Mutations in a minibinder directed at a bacterial DUF4258 domain-containing protein

Target, a bacterial DUF4258 domain-containing protein: MTDQTMDYILTQHARDVLAKRQIEIHWMEQVLTAPEVIEPDPVDPNLEHRLARVPQFGDRVLRAIISSKRKPPLVVTVLFDRRRTIP

Starting minibinder, 91 residues: SIVKLFRQKVKDADQIFKNLLKSGHTPVEKYYMFYDIDDEMLSILEQLAEEIKKTGIKELKKLKKKLKKIHKKLMKVIRKYKKILKKLAAQ

The site on the target combined a helix (His13, Val17, Arg21), nonpolar strand residues (Leu47, Ile65, Val76) with the adjoining Thr77, and an acidic loop (Asp41, Asp44). The starting binder met it with helix 2, through Val28, Glu29, Tyr32, Met33, Asp36 and Asp39. All structures and binding changes described here are computational predictions, not experimental observations. Each variant was made from and compared with the current lead, initially the starting design.

Mutating binder Glu29 to Ile gave a predicted loss. Glu29 had rested against target Val76, and with isoleucine the binder could not be placed with confidence. A nonpolar side chain might seem a good match for valine, but the position may need the reach or charge of glutamate.

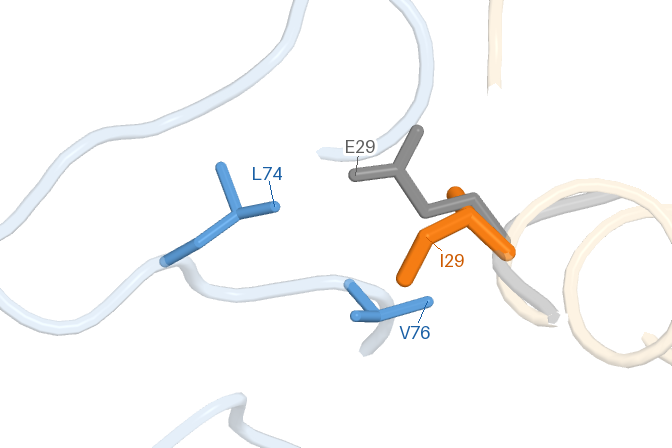
Binder Glu29 to Ile near target Leu74 and Val76, overlaid on the earlier pose, with the old side chain gray, the new one orange and target residues blue. Only one of the repeated predictions is pictured each time, with dashes for its possible hydrogen bonds; only those that persist from model to model count as bonds in the text.

Glu29 to Lys underperformed in silico. Lysine retained a long, flexible chain that could in principle lie against target Val76, but it reversed the charge, and no reliable complex emerged. Length alone therefore appeared insufficient.

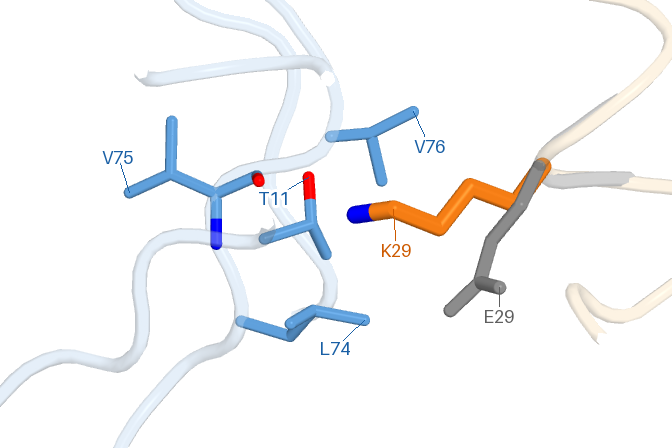
Binder Glu29 to Lys, overlaid on the earlier pose, with target Thr11, Leu74, Val75 and Val76.

Changing Asp12 to Ala in binder helix 1 left the prediction essentially unchanged. Neither side chain made steady contact with the target, which was consistent with the neutral result, and the mutation was not retained.

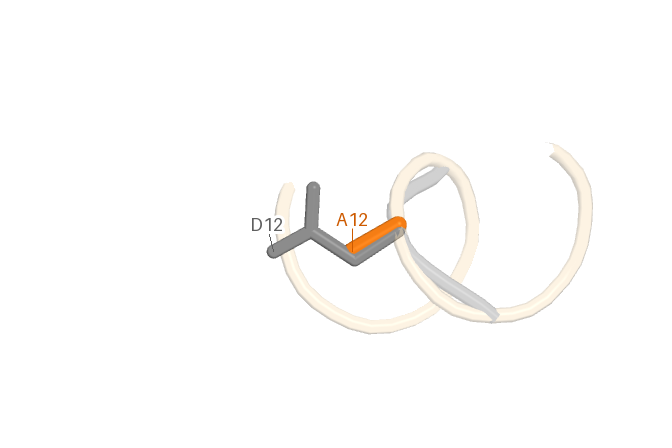
Binder Asp12 to Ala, with the earlier binder overlaid on the new pose and no target residue close enough to draw.

With binder Tyr32 to Phe, the modelled interface deteriorated. Tyrosine had hydrogen-bonded to target Asp41 while lying against Leu47 and Ile65, whereas the variant had no well-defined binding mode. Because phenylalanine lacks only the hydroxyl, the bond to Asp41 was probably an important anchor.

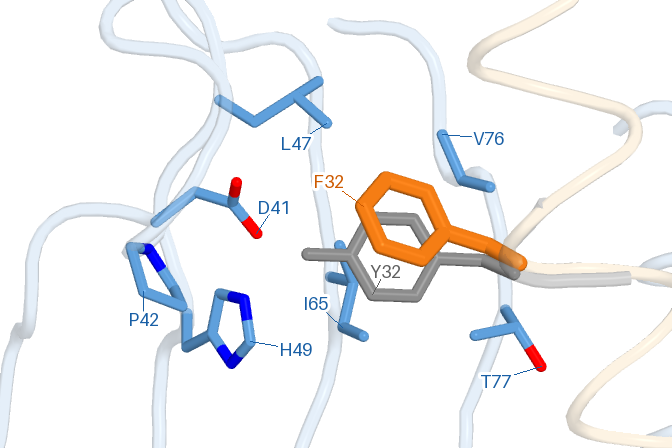
Binder Tyr32 to Phe, overlaid on the earlier pose, among target residues including Asp41, Leu47, His49 and Ile65.

Met33 to Ser produced a predicted loss. The binder's methionine had leaned on target His13, and its replacement left the docking uncertain. Small, polar serine probably could not cover the same surface.

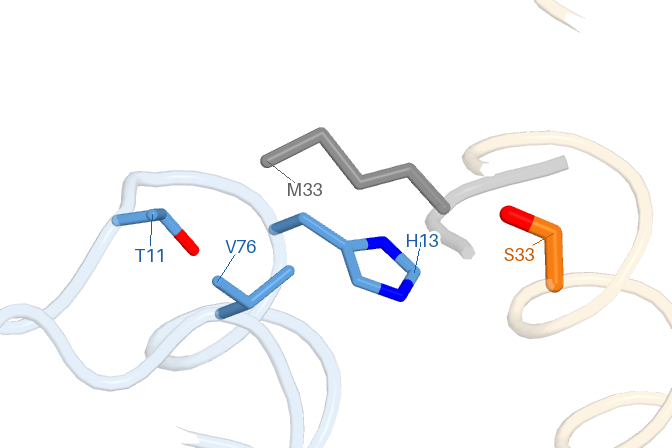
Binder Met33 to Ser beside target Thr11, His13 and Val76.

The variant carrying Met33 to His underperformed in silico. Histidine offered more bulk than serine for the space next to target His13, yet it also gave no dependable placement. This suggested that the flexible, nonpolar character of methionine mattered as well as its size.

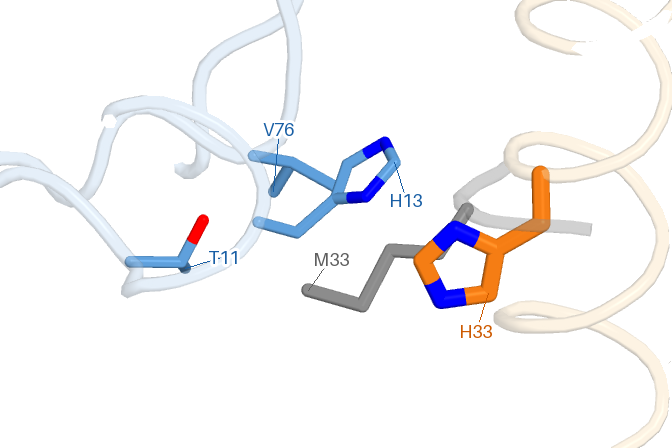
Binder Met33 to His beside target Thr11, His13 and Val76.

When binder Val28 was changed to Glu, the modelled interface deteriorated. Valine had sat against target Asp44 and Leu47, and the variant could not be docked convincingly. A carboxylate there would face a like charge and a hydrophobic side chain, a plausible reason for the loss.

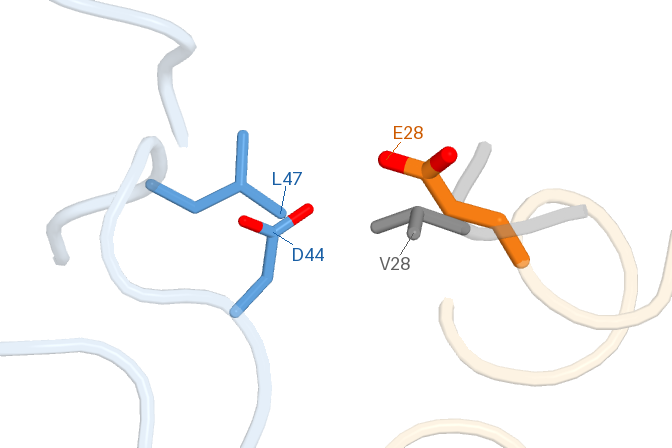
Binder Val28 to Glu with target Asp44 and Leu47.

Binder Asp36 to Ser brought a predicted gain. Aspartate had hydrogen-bonded to target His13 and Thr77, contacted Val17 and formed a salt bridge with Arg21. Serine instead hydrogen-bonded to the backbone of target Val78. Binder helix 1 also joined the interface, with Asp12 meeting target Lys20, Ile16 meeting target Asp16, and Leu20 meeting target His13. The smaller, neutral residue may have let the binder settle more closely, outweighing the interactions it gave up. This variant became the current lead.

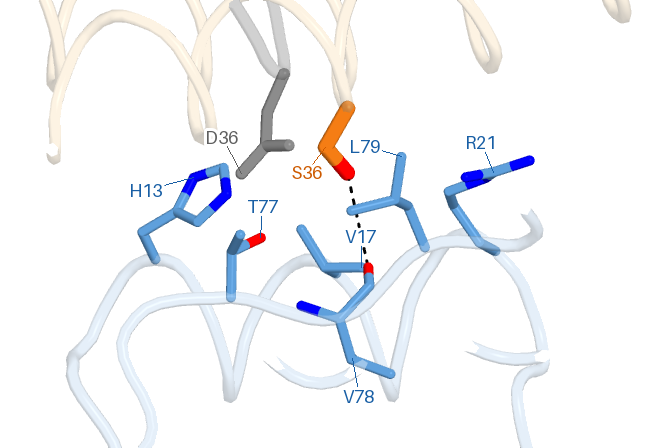
Binder Asp36 to Ser among target His13, Val17, Arg21, Thr77, Val78 and Leu79.

His25 to Asn, in a binder loop, made no appreciable difference in silico. Histidine had touched target Thr11, while asparagine had no persistent partner, so that contact appeared dispensable. The current lead kept His25.

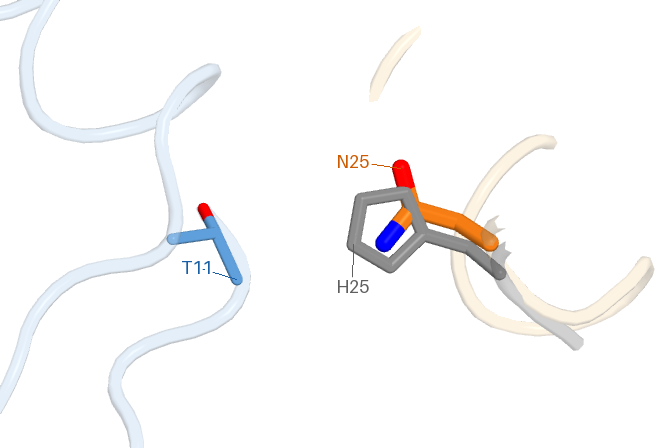
Binder His25 to Asn near target Thr11.

Asp12 to Tyr was predicted to perform about as well as the current lead and was not adopted. This binder position now lay against target Lys20, and tyrosine preserved the contact without reaching a new partner.

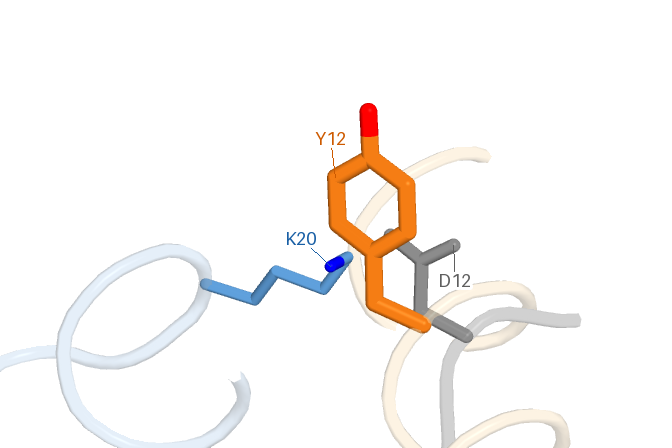
Binder Asp12 to Tyr next to target Lys20.

Shortening binder Glu29 to Asp caused a large predicted loss. In the current lead, glutamate lay across target Leu47 and Val76; with aspartate, no trustworthy complex was obtained. The charge was unchanged, so the missing methylene probably reduced packing or held the carboxylate too near a nonpolar surface. Together with the isoleucine and lysine variants, this pointed to a need for both length and negative charge.

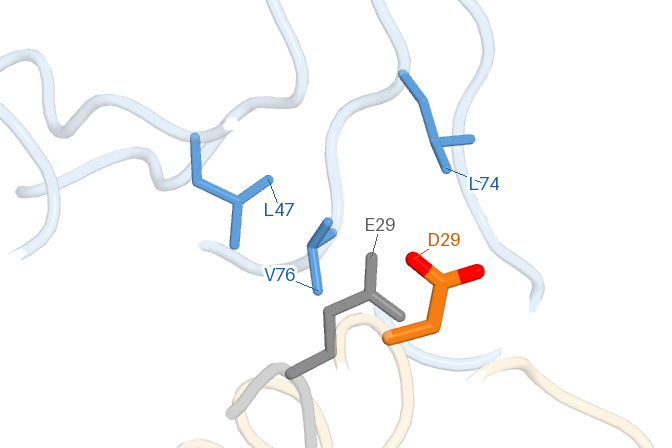
Binder Glu29 to Asp with target Leu47, Leu74 and Val76.

Tyr32 to Leu made the modelled interface deteriorate sharply. The binder's tyrosine had hydrogen-bonded to target Asp41 and fitted against Leu47, His49 and Ile65, and without it the binding mode was unresolved. Leucine lacked both the hydroxyl and the flat ring, which may explain the severity, although the phenylalanine variant had been compared with a different lead.

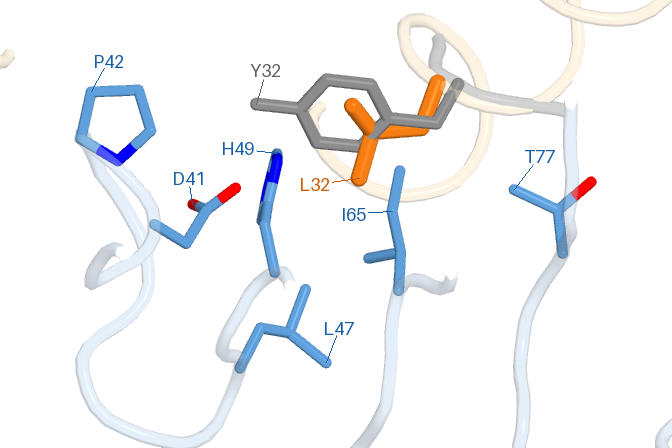
Binder Tyr32 to Leu among target residues including Asp41, Leu47, His49 and Ile65.

In binder helix 3, Leu88 to Pro underperformed in silico. The contact between leucine and target Val43 disappeared, as did that of binder Val28 with the same residue. Proline tends to disrupt helices, so local distortion may have added to the loss of hydrophobic packing.

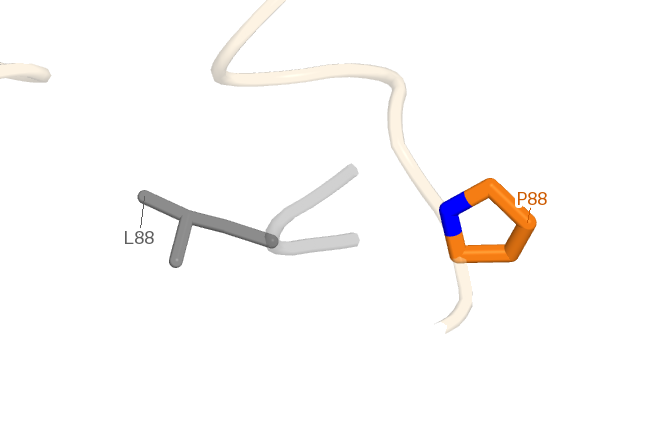
Binder Leu88 to Pro, with the earlier binder overlaid on the new pose and no target residue within drawing range.

The neighbouring mutation Ala89 to Leu resulted in a predicted loss. Alanine had only grazed target Val43, whereas leucine pressed against it, and binder Asp12 gained a salt bridge with target Lys20. These apparently favourable contacts did not explain the outcome.

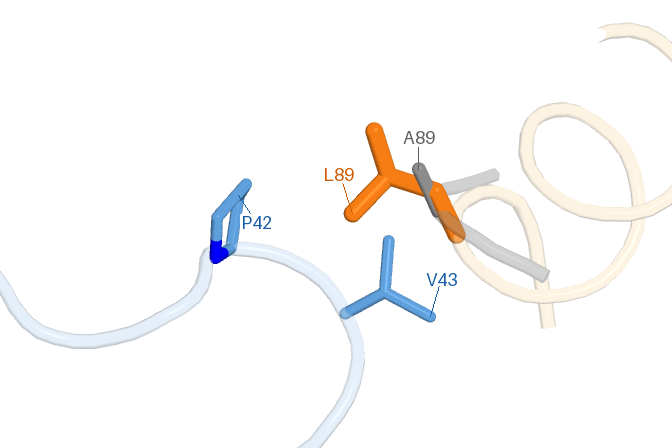
Binder Ala89 to Leu near target Pro42 and Val43.

Binder Asp12 to Trp left the modelled interface about as good as before and was not carried forward. Tryptophan, like aspartate and tyrosine, lay against target Lys20. Tolerance of such different side chains suggested a peripheral position with little chemical preference.

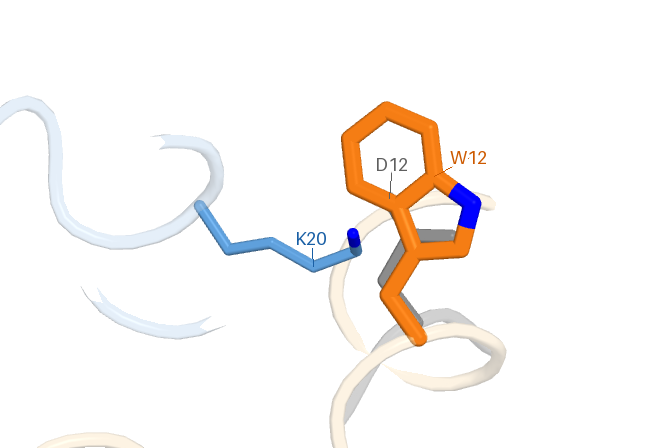
Binder Asp12 to Trp next to target Lys20.

Tyr35 to Arg, in binder helix 2, yielded a large predicted gain. Arginine kept the contact that tyrosine had made with target Leu79 and added a salt bridge to Asp81. Elsewhere, binder Met33 reached target Thr77, and binder Tyr32 lost its packing against target Asp41. Arginine probably suited the position because its aliphatic stem could cover the leucine while its charged tip paired with the aspartate. The variant became the current lead, carrying Ser36 and Arg35.

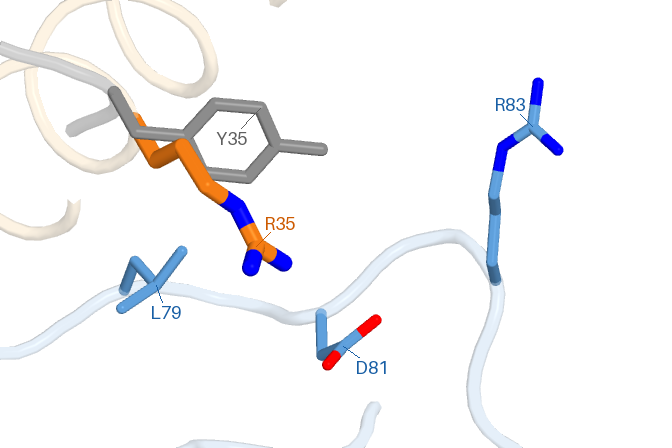
Binder Tyr35 to Arg with target Leu79, Asp81 and Arg83.

After Leu20 to Val in binder helix 1, the modelled interface improved. Both residues contacted target His13. Binder Tyr32 regained its packing against target Asp41, while binder Met33 lost its contact with target Thr77. The smaller side chain may have allowed a better fit, but the contacts offered no clear explanation. Val20 was incorporated into the current lead.

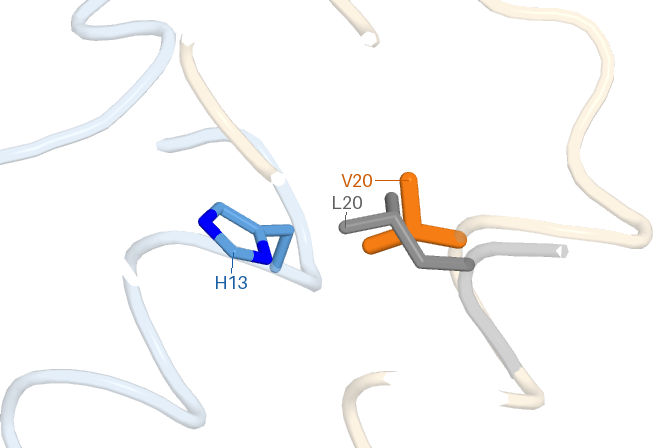
Binder Leu20 to Val beside target His13.

Met33 to Asn underperformed by a wide margin in silico. The binder's methionine by then spanned target Thr11, His13 and Val76, and the asparagine variant had no reliable placement. As with serine and histidine, a shorter, more polar side chain seemed unable to fill the space between the target's helix and strand.

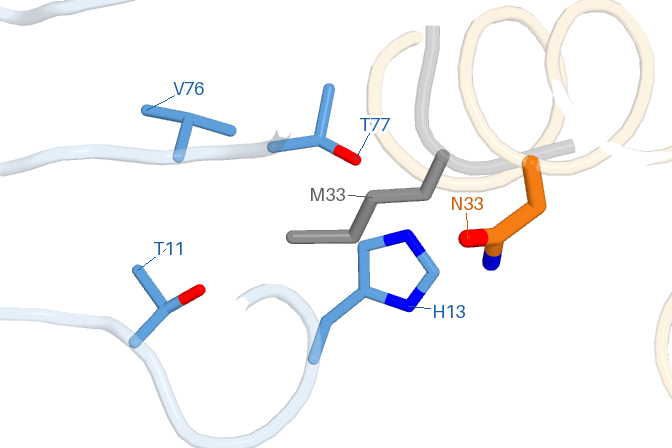
Binder Met33 to Asn with target Thr11, His13, Val76 and Thr77.

Glu40 to Leu, in binder helix 2, outperformed the current lead in silico. Glutamate had contacted target Arg21 and formed a salt bridge with it; leucine gave up the bridge and lay along both Lys20 and Arg21. Binder Ser43 gained packing and a hydrogen bond with target Arg21, while binder His25 lost contact with target Thr11. Leucine plausibly covered the aliphatic stems of the two basic residues, leaving the charged end of Arg21 to polar neighbours. The mutation was retained.

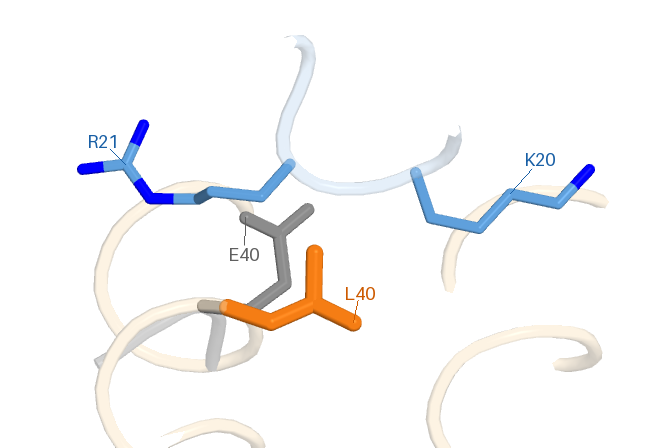
Binder Glu40 to Leu with target Lys20 and Arg21.

The best design overall combined Leu20 to Val, Tyr35 to Arg, Asp36 to Ser and Glu40 to Leu. It showed a large predicted gain over the start, and its interface was modelled with confidence.

Final minibinder: SIVKLFRQKVKDADQIFKNVLKSGHTPVEKYYMFRSIDDLMLSILEQLAEEIKKTGIKELKKLKKKLKKIHKKLMKVIRKYKKILKKLAAQ

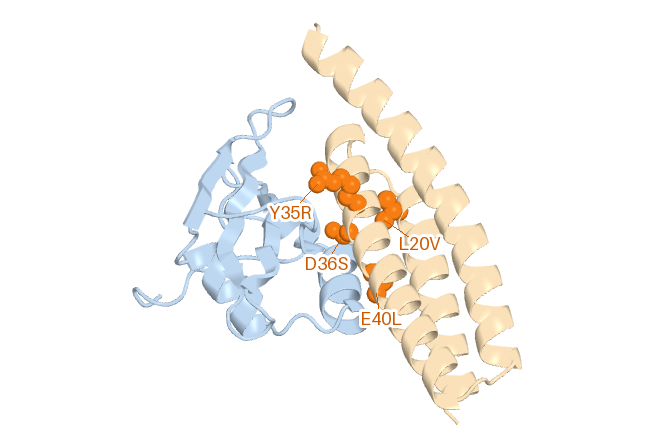
The whole final complex, with the target pale blue, the binder pale orange and the side chains that differ from the start as orange spheres.

Overall, the predictions favoured an interface carried by binder helix 2. Facing the target's strands and acidic loop, they preferred nonpolar Val28, the long acidic chain of Glu29, and Tyr32 with its hydrogen bond to target Asp41. They also favoured flexible, nonpolar Met33 beside target His13 and small Ser36 bonding to the backbone of target Val78 and, in the final model, to Thr77. Arginine was preferred at binder position 35, where it paired with target Asp81 despite the nearby positive charge of Arg63, and leucine at position 40, along target Lys20 and Arg21. Binder Asp39 formed salt bridges with target Arg21 and Arg82, and binder Glu46 with Arg82, although neither position was varied. At the flanks, the models favoured compact Val20 against target His13 and Leu88 against target Val43, while binder positions 12 and 25 tolerated the replacements tried.

The predictions disfavoured glutamate at binder position 28, shortening or charge reversal at 29, loss of the hydroxyl at 32, polar replacements at 33, proline at 88 and the bulk of leucine at 89. They also argued against placing an acidic side chain at every position near target Arg21, since the modelled interface improved at both 36 and 40 when a salt bridge gave way to a neutral residue.